User: A tyrosine with a lysine close by marks this site on bacterial D-xylose 1-dehydrogenase, the target of a 73-residue minibinder.

Target sequence: MRLASKIGIVTGAGAGIGRAGALRFAAEGAAIAIVDIDKVKVDAVQLEVTEAGGKAIGLAGDLCDEAFARSIVPQTQAALGGLDFLWNHAGTVGPKDIEDVDYEALERAIQLNLRAGILATEAAIPLLRPRRGNVLFTSSVSGLIASQLSFTYSMTKFGVVGLMRALAKRYAADGVRFNAICPGPVATDMQAASMATMKPVNIPAGRLGRPEEVAAAALFLVSDEASFVTGVALPVDGGYIA

Starting binder: GTMTREELKEYVREFLEAQNLDEEDREDLREYYFDMVDDLYDKGNDSDPMIQEFIFFLYDAHDDVLTEVRQRR

How do they meet?

Advisor: The structures are modeled, so every effect on binding is a prediction, not a measurement. The binder's third helix runs past that pair, target Tyr153 and Lys157, while its first two helices touch surrounding residues. Each step is compared with the working design, the best so far.

User: What does K43R do?

Advisor: It ranks about the same. In the binder's second helix, arginine keeps lysine's positive charge and its salt bridges to target Asp97 and Glu99.

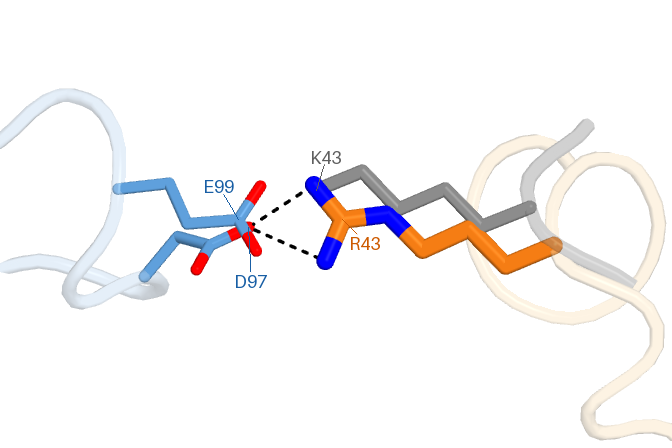
K43R beside target Asp97 and Glu99, with the old side chain gray, the new one orange and target residues blue. These views use one predicted model apiece and draw its polar contacts as dashes; the text goes by what most predictions agree on, which may be fewer bonds.

User: And Y32H, in the same helix?

Advisor: The ranking hardly moves. Tyrosine rests against target Lys96, whereas histidine cannot be placed reliably, so the contacts don't explain the tie.

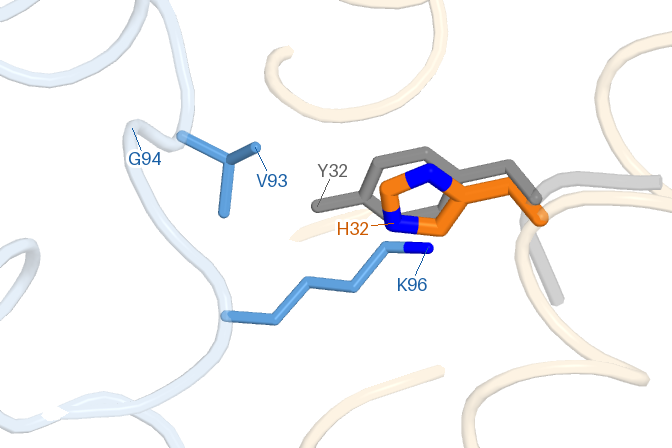
Y32H near target Val93, Gly94 and Lys96.

User: What about S47L?

Advisor: The calculation has no real preference. Neither serine nor leucine makes lasting contact with the target from this binder loop.

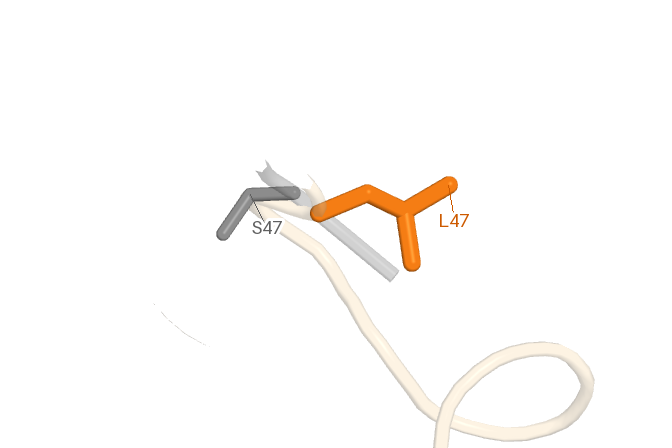
S47L, with no target residue near enough to draw.

User: P49A?

Advisor: It comes out level. Early in the third helix, neither proline nor alanine steadily touches the target, though binder Gln19 gains a hydrogen bond to target Gln191.

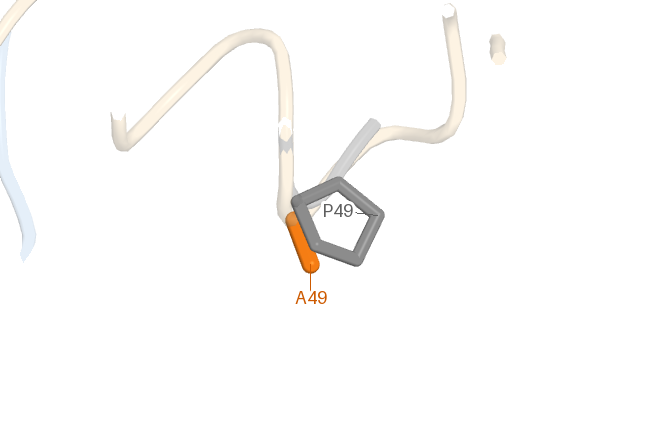
P49A, with no target residue in drawing range.

User: How does D64N fare?

Advisor: It ranks much the same. The third helix's Asp64 lies against target Gly91, Thr92 and Val93, hydrogen-bonds to Tyr153 and forms a salt bridge with Lys157. Asparagine loses the bridge but keeps the rest and adds a hydrogen bond to Thr92's backbone, suggesting the charge is dispensable.

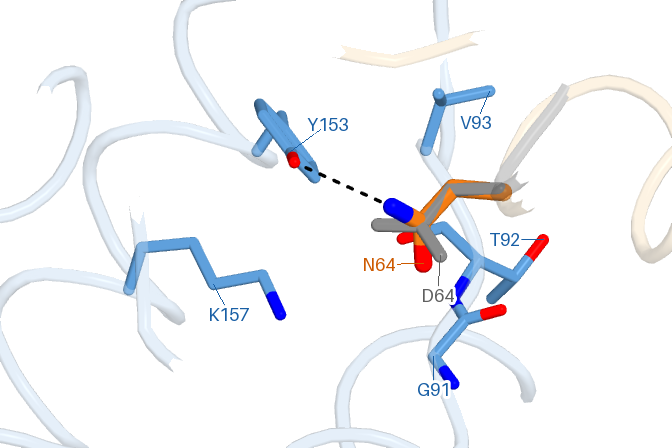
D64N among target Thr92, Tyr153 and Lys157.

User: Suppose A61M and R72L come together.

Advisor: Neither design pulls ahead. In the third helix, methionine extends alanine's contact with target Tyr153 to Val93, and leucine replaces a like charge near target Arg108 with packing. However, binder Asp60 loses its hydrogen bonds to target Ser140 and Ser142, so gains and losses may cancel.

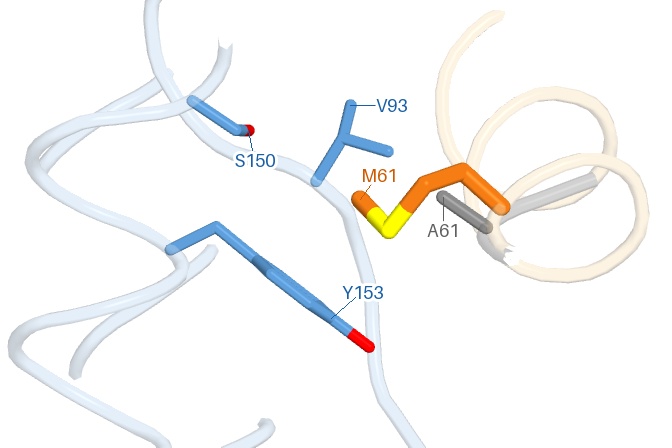
A61M beside target Val93, Ser150 and Tyr153.

User: And F54I with Y59R?

Advisor: That pair ranks worse. In the third helix, Phe54 touches target Leu149, while Tyr59 lies against target Pro185, Ala187, Met195 and Leu208. Neither replacement can be positioned with confidence. Losing rings from these nonpolar surfaces is a plausible cost, but the effects can't be separated.

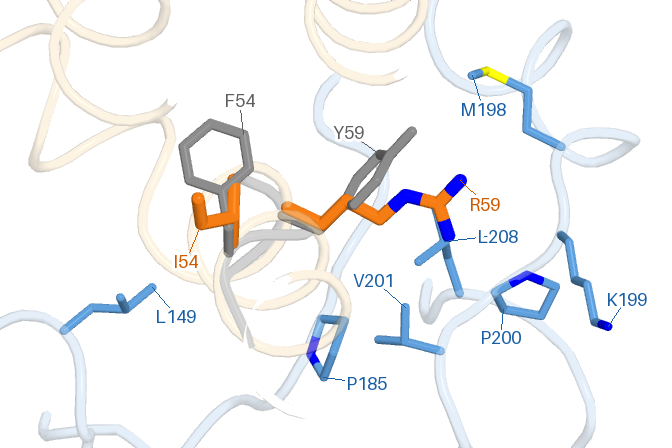
F54I and Y59R near target Leu149, Pro185 and Leu208.

User: What happens with D64Q?

Advisor: The prediction is essentially unchanged. Glutamine gives up the salt bridge to target Lys157 while preserving the packing and the hydrogen bonds to Thr92 and Tyr153. A neutral polar group again seems sufficient.

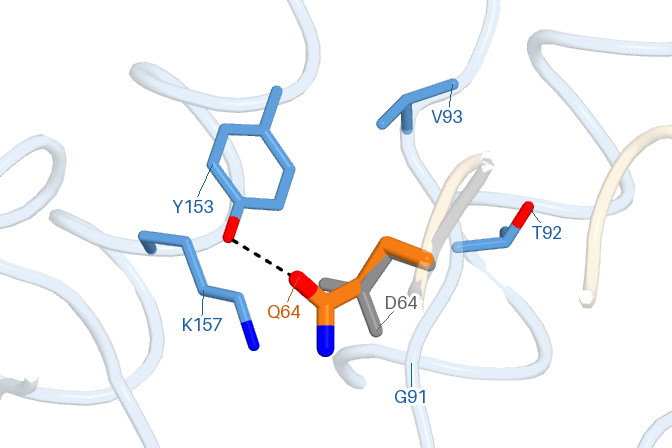
D64Q among target Thr92, Tyr153 and Lys157.

User: Q71D?

Advisor: It ties, so the starting sequence remains the working design. Near the third helix's end, glutamine leans on target Arg108. The shorter aspartate only grazes that residue and target Ile37, forming no salt bridge despite its charge.

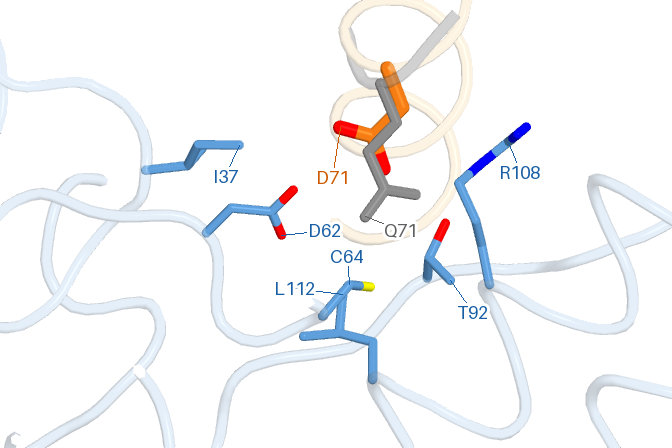
Q71D near target Ile37 and Arg108.

User: What of D60Y with Q71W?

Advisor: This step ranks higher, and both replacements enter the working design. Binder Asp60 hydrogen-bonds to target Ser140 and Ser142; tyrosine bonds to Ser142 and Ser147 and sets its ring against Val141, Tyr153, Gly184 and Pro185. Tryptophan extends glutamine's contact with target Arg108 to Glu104 and Ala105. Both rings probably bury more surface, though neither can be credited alone.

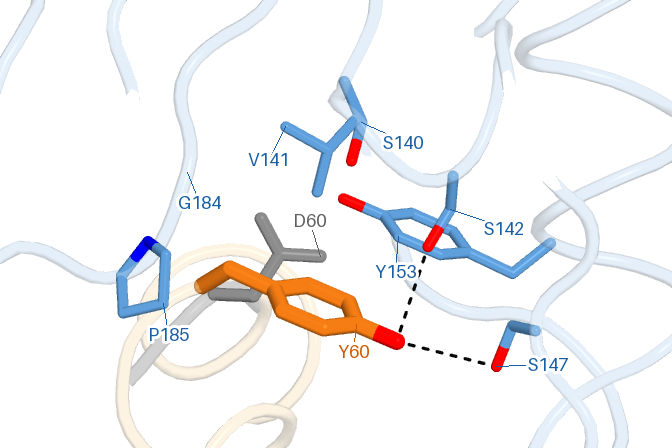
D60Y among target Val141, Ser142, Ser147, Tyr153 and Pro185.

User: From there, what does E53D do?

Advisor: It makes no appreciable difference. The third helix's glutamate only brushes target Gln148, Leu149 and Tyr240. Aspartate hydrogen-bonds to Gln148, while binder Phe15 loses contact with target Met195. Glu53 stays.

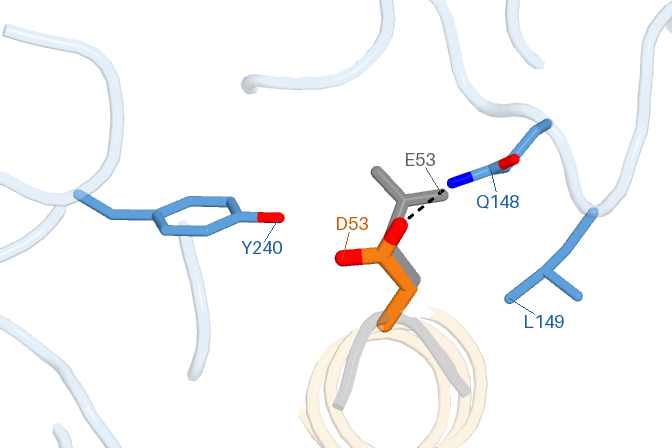
E53D beside target Gln148, Leu149 and Tyr240.

User: And A61L?

Advisor: The calculation disfavors it. Leucine keeps alanine's contact with target Tyr153 and reaches Val93, but binder Phe57 and Asp64 lose interactions with that valine, and binder Tyr60 loses its hydrogen bond to target Ser147. Bulk may crowd these neighbors. Methionine was tolerated here, though alongside R72L and before Tyr60 was present.

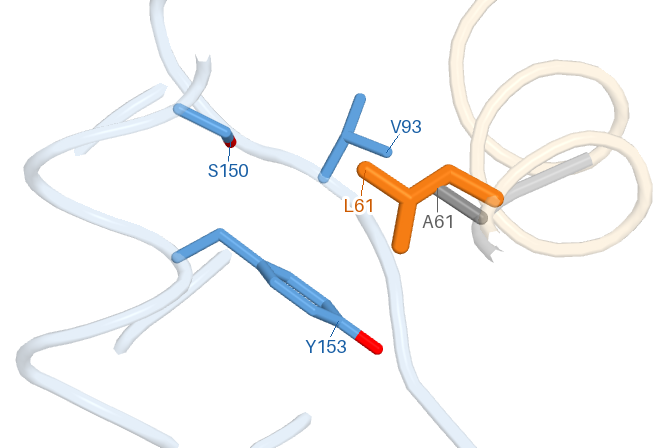
A61L beside target Val93, Ser150 and Tyr153.

User: How about Y11M plus R72P?

Advisor: They come out behind in the prediction. The first helix's Tyr11 touches target Met195 and Met198, whereas its replacement finds no stable partner. Proline trades Arg72's salt bridge, now with target Asp102, for contact with target Arg108, and may disturb the helix end. Either could be responsible.

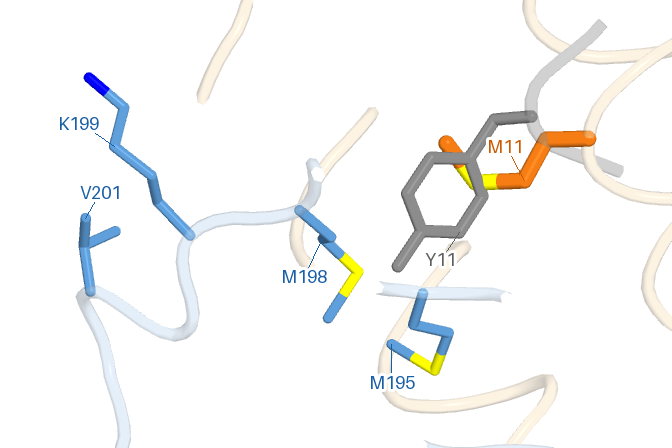
Y11M near target Met195 and Met198.

User: Y32R together with Y59R?

Advisor: This design ranks far lower. Binder Tyr32 rests on target Lys96, and binder Tyr59 on the nonpolar patch around target Pro185, but neither arginine has a dependable modeled position. Both steps containing Y59R fall behind, suggesting that charge suits the patch poorly, although neither isolates it.

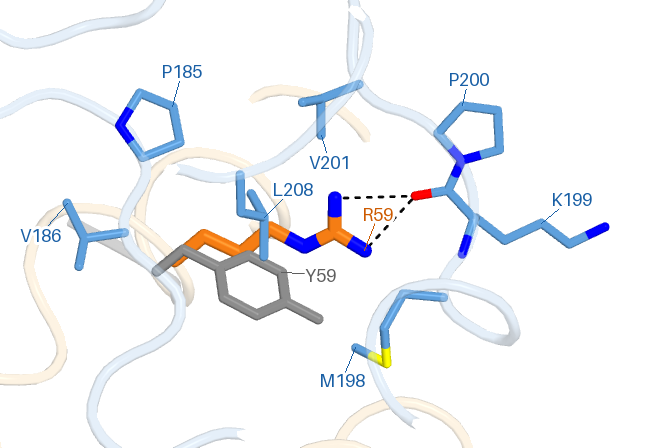
Y59R near target Pro185, Val186 and Leu208.

User: What do D64I and T67H give?

Advisor: The result is expected to be a weaker binder. Isoleucine still touches target Gly91 and Thr92 but loses aspartate's polar links, including those to Tyr153 and Lys157. A helical turn along, histidine gives up threonine's hydrogen bond to target Gly91's backbone and touches Ile37 instead. The lost hydrogen bonding probably matters, with each replacement's share unknown.

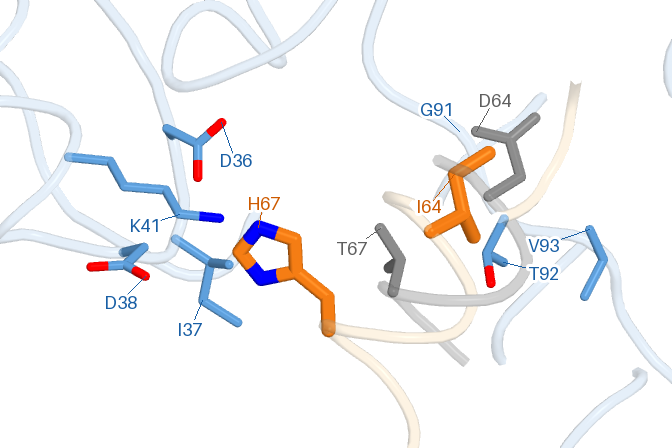
D64I and T67H near target Ile37, Gly91 and Thr92.

User: And E68Y?

Advisor: It comes out ahead in the prediction and joins the working design. Like glutamate, this third-helix tyrosine touches target Val93 and makes a backbone hydrogen bond to Thr92, although the side-chain bond to Thr92 disappears. Salt bridges appear from binder Asp35 and Arg72 to target Lys96 and Glu104, respectively. The local contacts alone don't explain the gain.

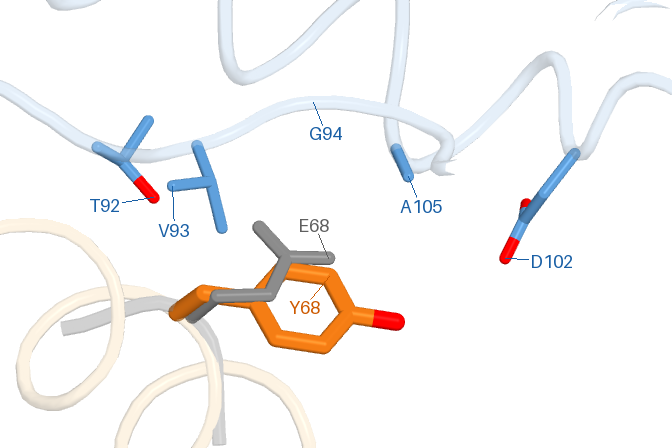
E68Y beside target Thr92, Val93 and Asp102.

User: What about Y32F?

Advisor: The two rank alike, so Tyr32 stays. Phenylalanine keeps the contact with target Lys96 and adds Val93, suggesting that the hydroxyl contributes little.

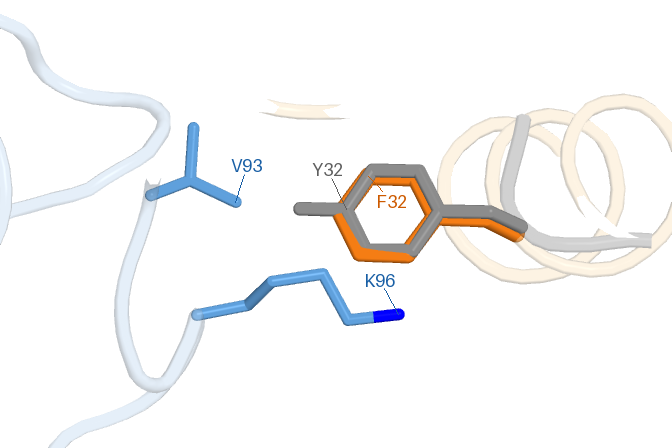
Y32F beside target Val93 and Lys96.

User: How does F56N fare?

Advisor: It is favored by the calculation and is kept. The third helix's phenylalanine touches target Pro185, Val201, Asn202, Ile203 and Tyr240. Asparagine retains only Tyr240 but hydrogen-bonds to it. Binder Ala18 and Asn20 also gain backbone hydrogen bonds to target Gln191 and Asp189, respectively, though some first-helix packing is lost. The smaller, polar side chain may let the binder settle differently.

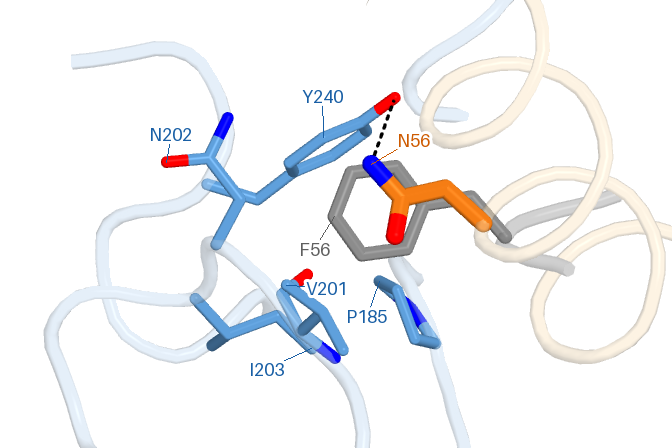
F56N near target Pro185, Asn202 and Tyr240.

User: Which design is best overall?

Advisor: The one carrying F56N, D60Y, E68Y and Q71W, which ranks far better than the start and has a confidently predicted interface.

Its sequence: GTMTREELKEYVREFLEAQNLDEEDREDLREYYFDMVDDLYDKGNDSDPMIQEFINFLYYAHDDVLTYVRWRR

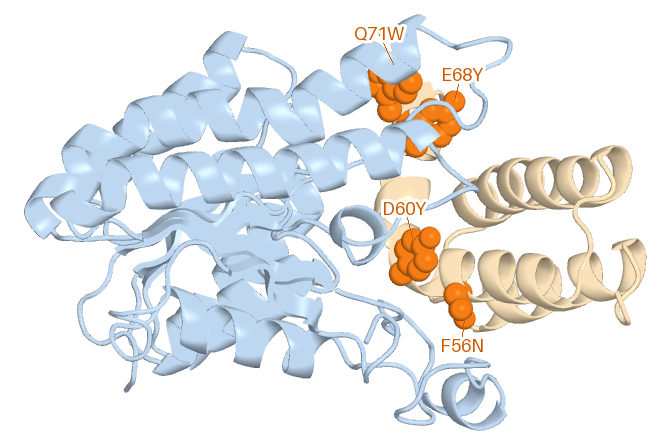
The whole final complex, with the target pale blue, the binder pale orange and side chains that differ from the start as orange spheres.

User: So what does this target want from a binder?

Advisor: The predictions favor an interface carried by the binder's third helix, mixing aromatic packing with hydrogen bonds. As a pair, they favor Tyr60, reaching target Ser142 and Ser147, and Trp71, lying against target Glu104, Ala105 and Arg108. They also prefer tyrosine to glutamate at binder position 68, beside target Val93. Larger is not always better: position 56 does better with asparagine facing target Tyr240, and position 61 with alanine rather than leucine once Tyr60 is present.

Binder position 64 appears to want a polar group that can hydrogen-bond to target Tyr153, charged or not. Tyr59 on the target's nonpolar patch looks worth keeping, as do binder Tyr11, Phe54 and Thr67, although that evidence comes from paired replacements. With the same caution, the predictions argue against arginine at 59, isoleucine at 64 and proline at 72. The replacements tried at binder positions 43, 47, 49 and 53 offer little predicted gain.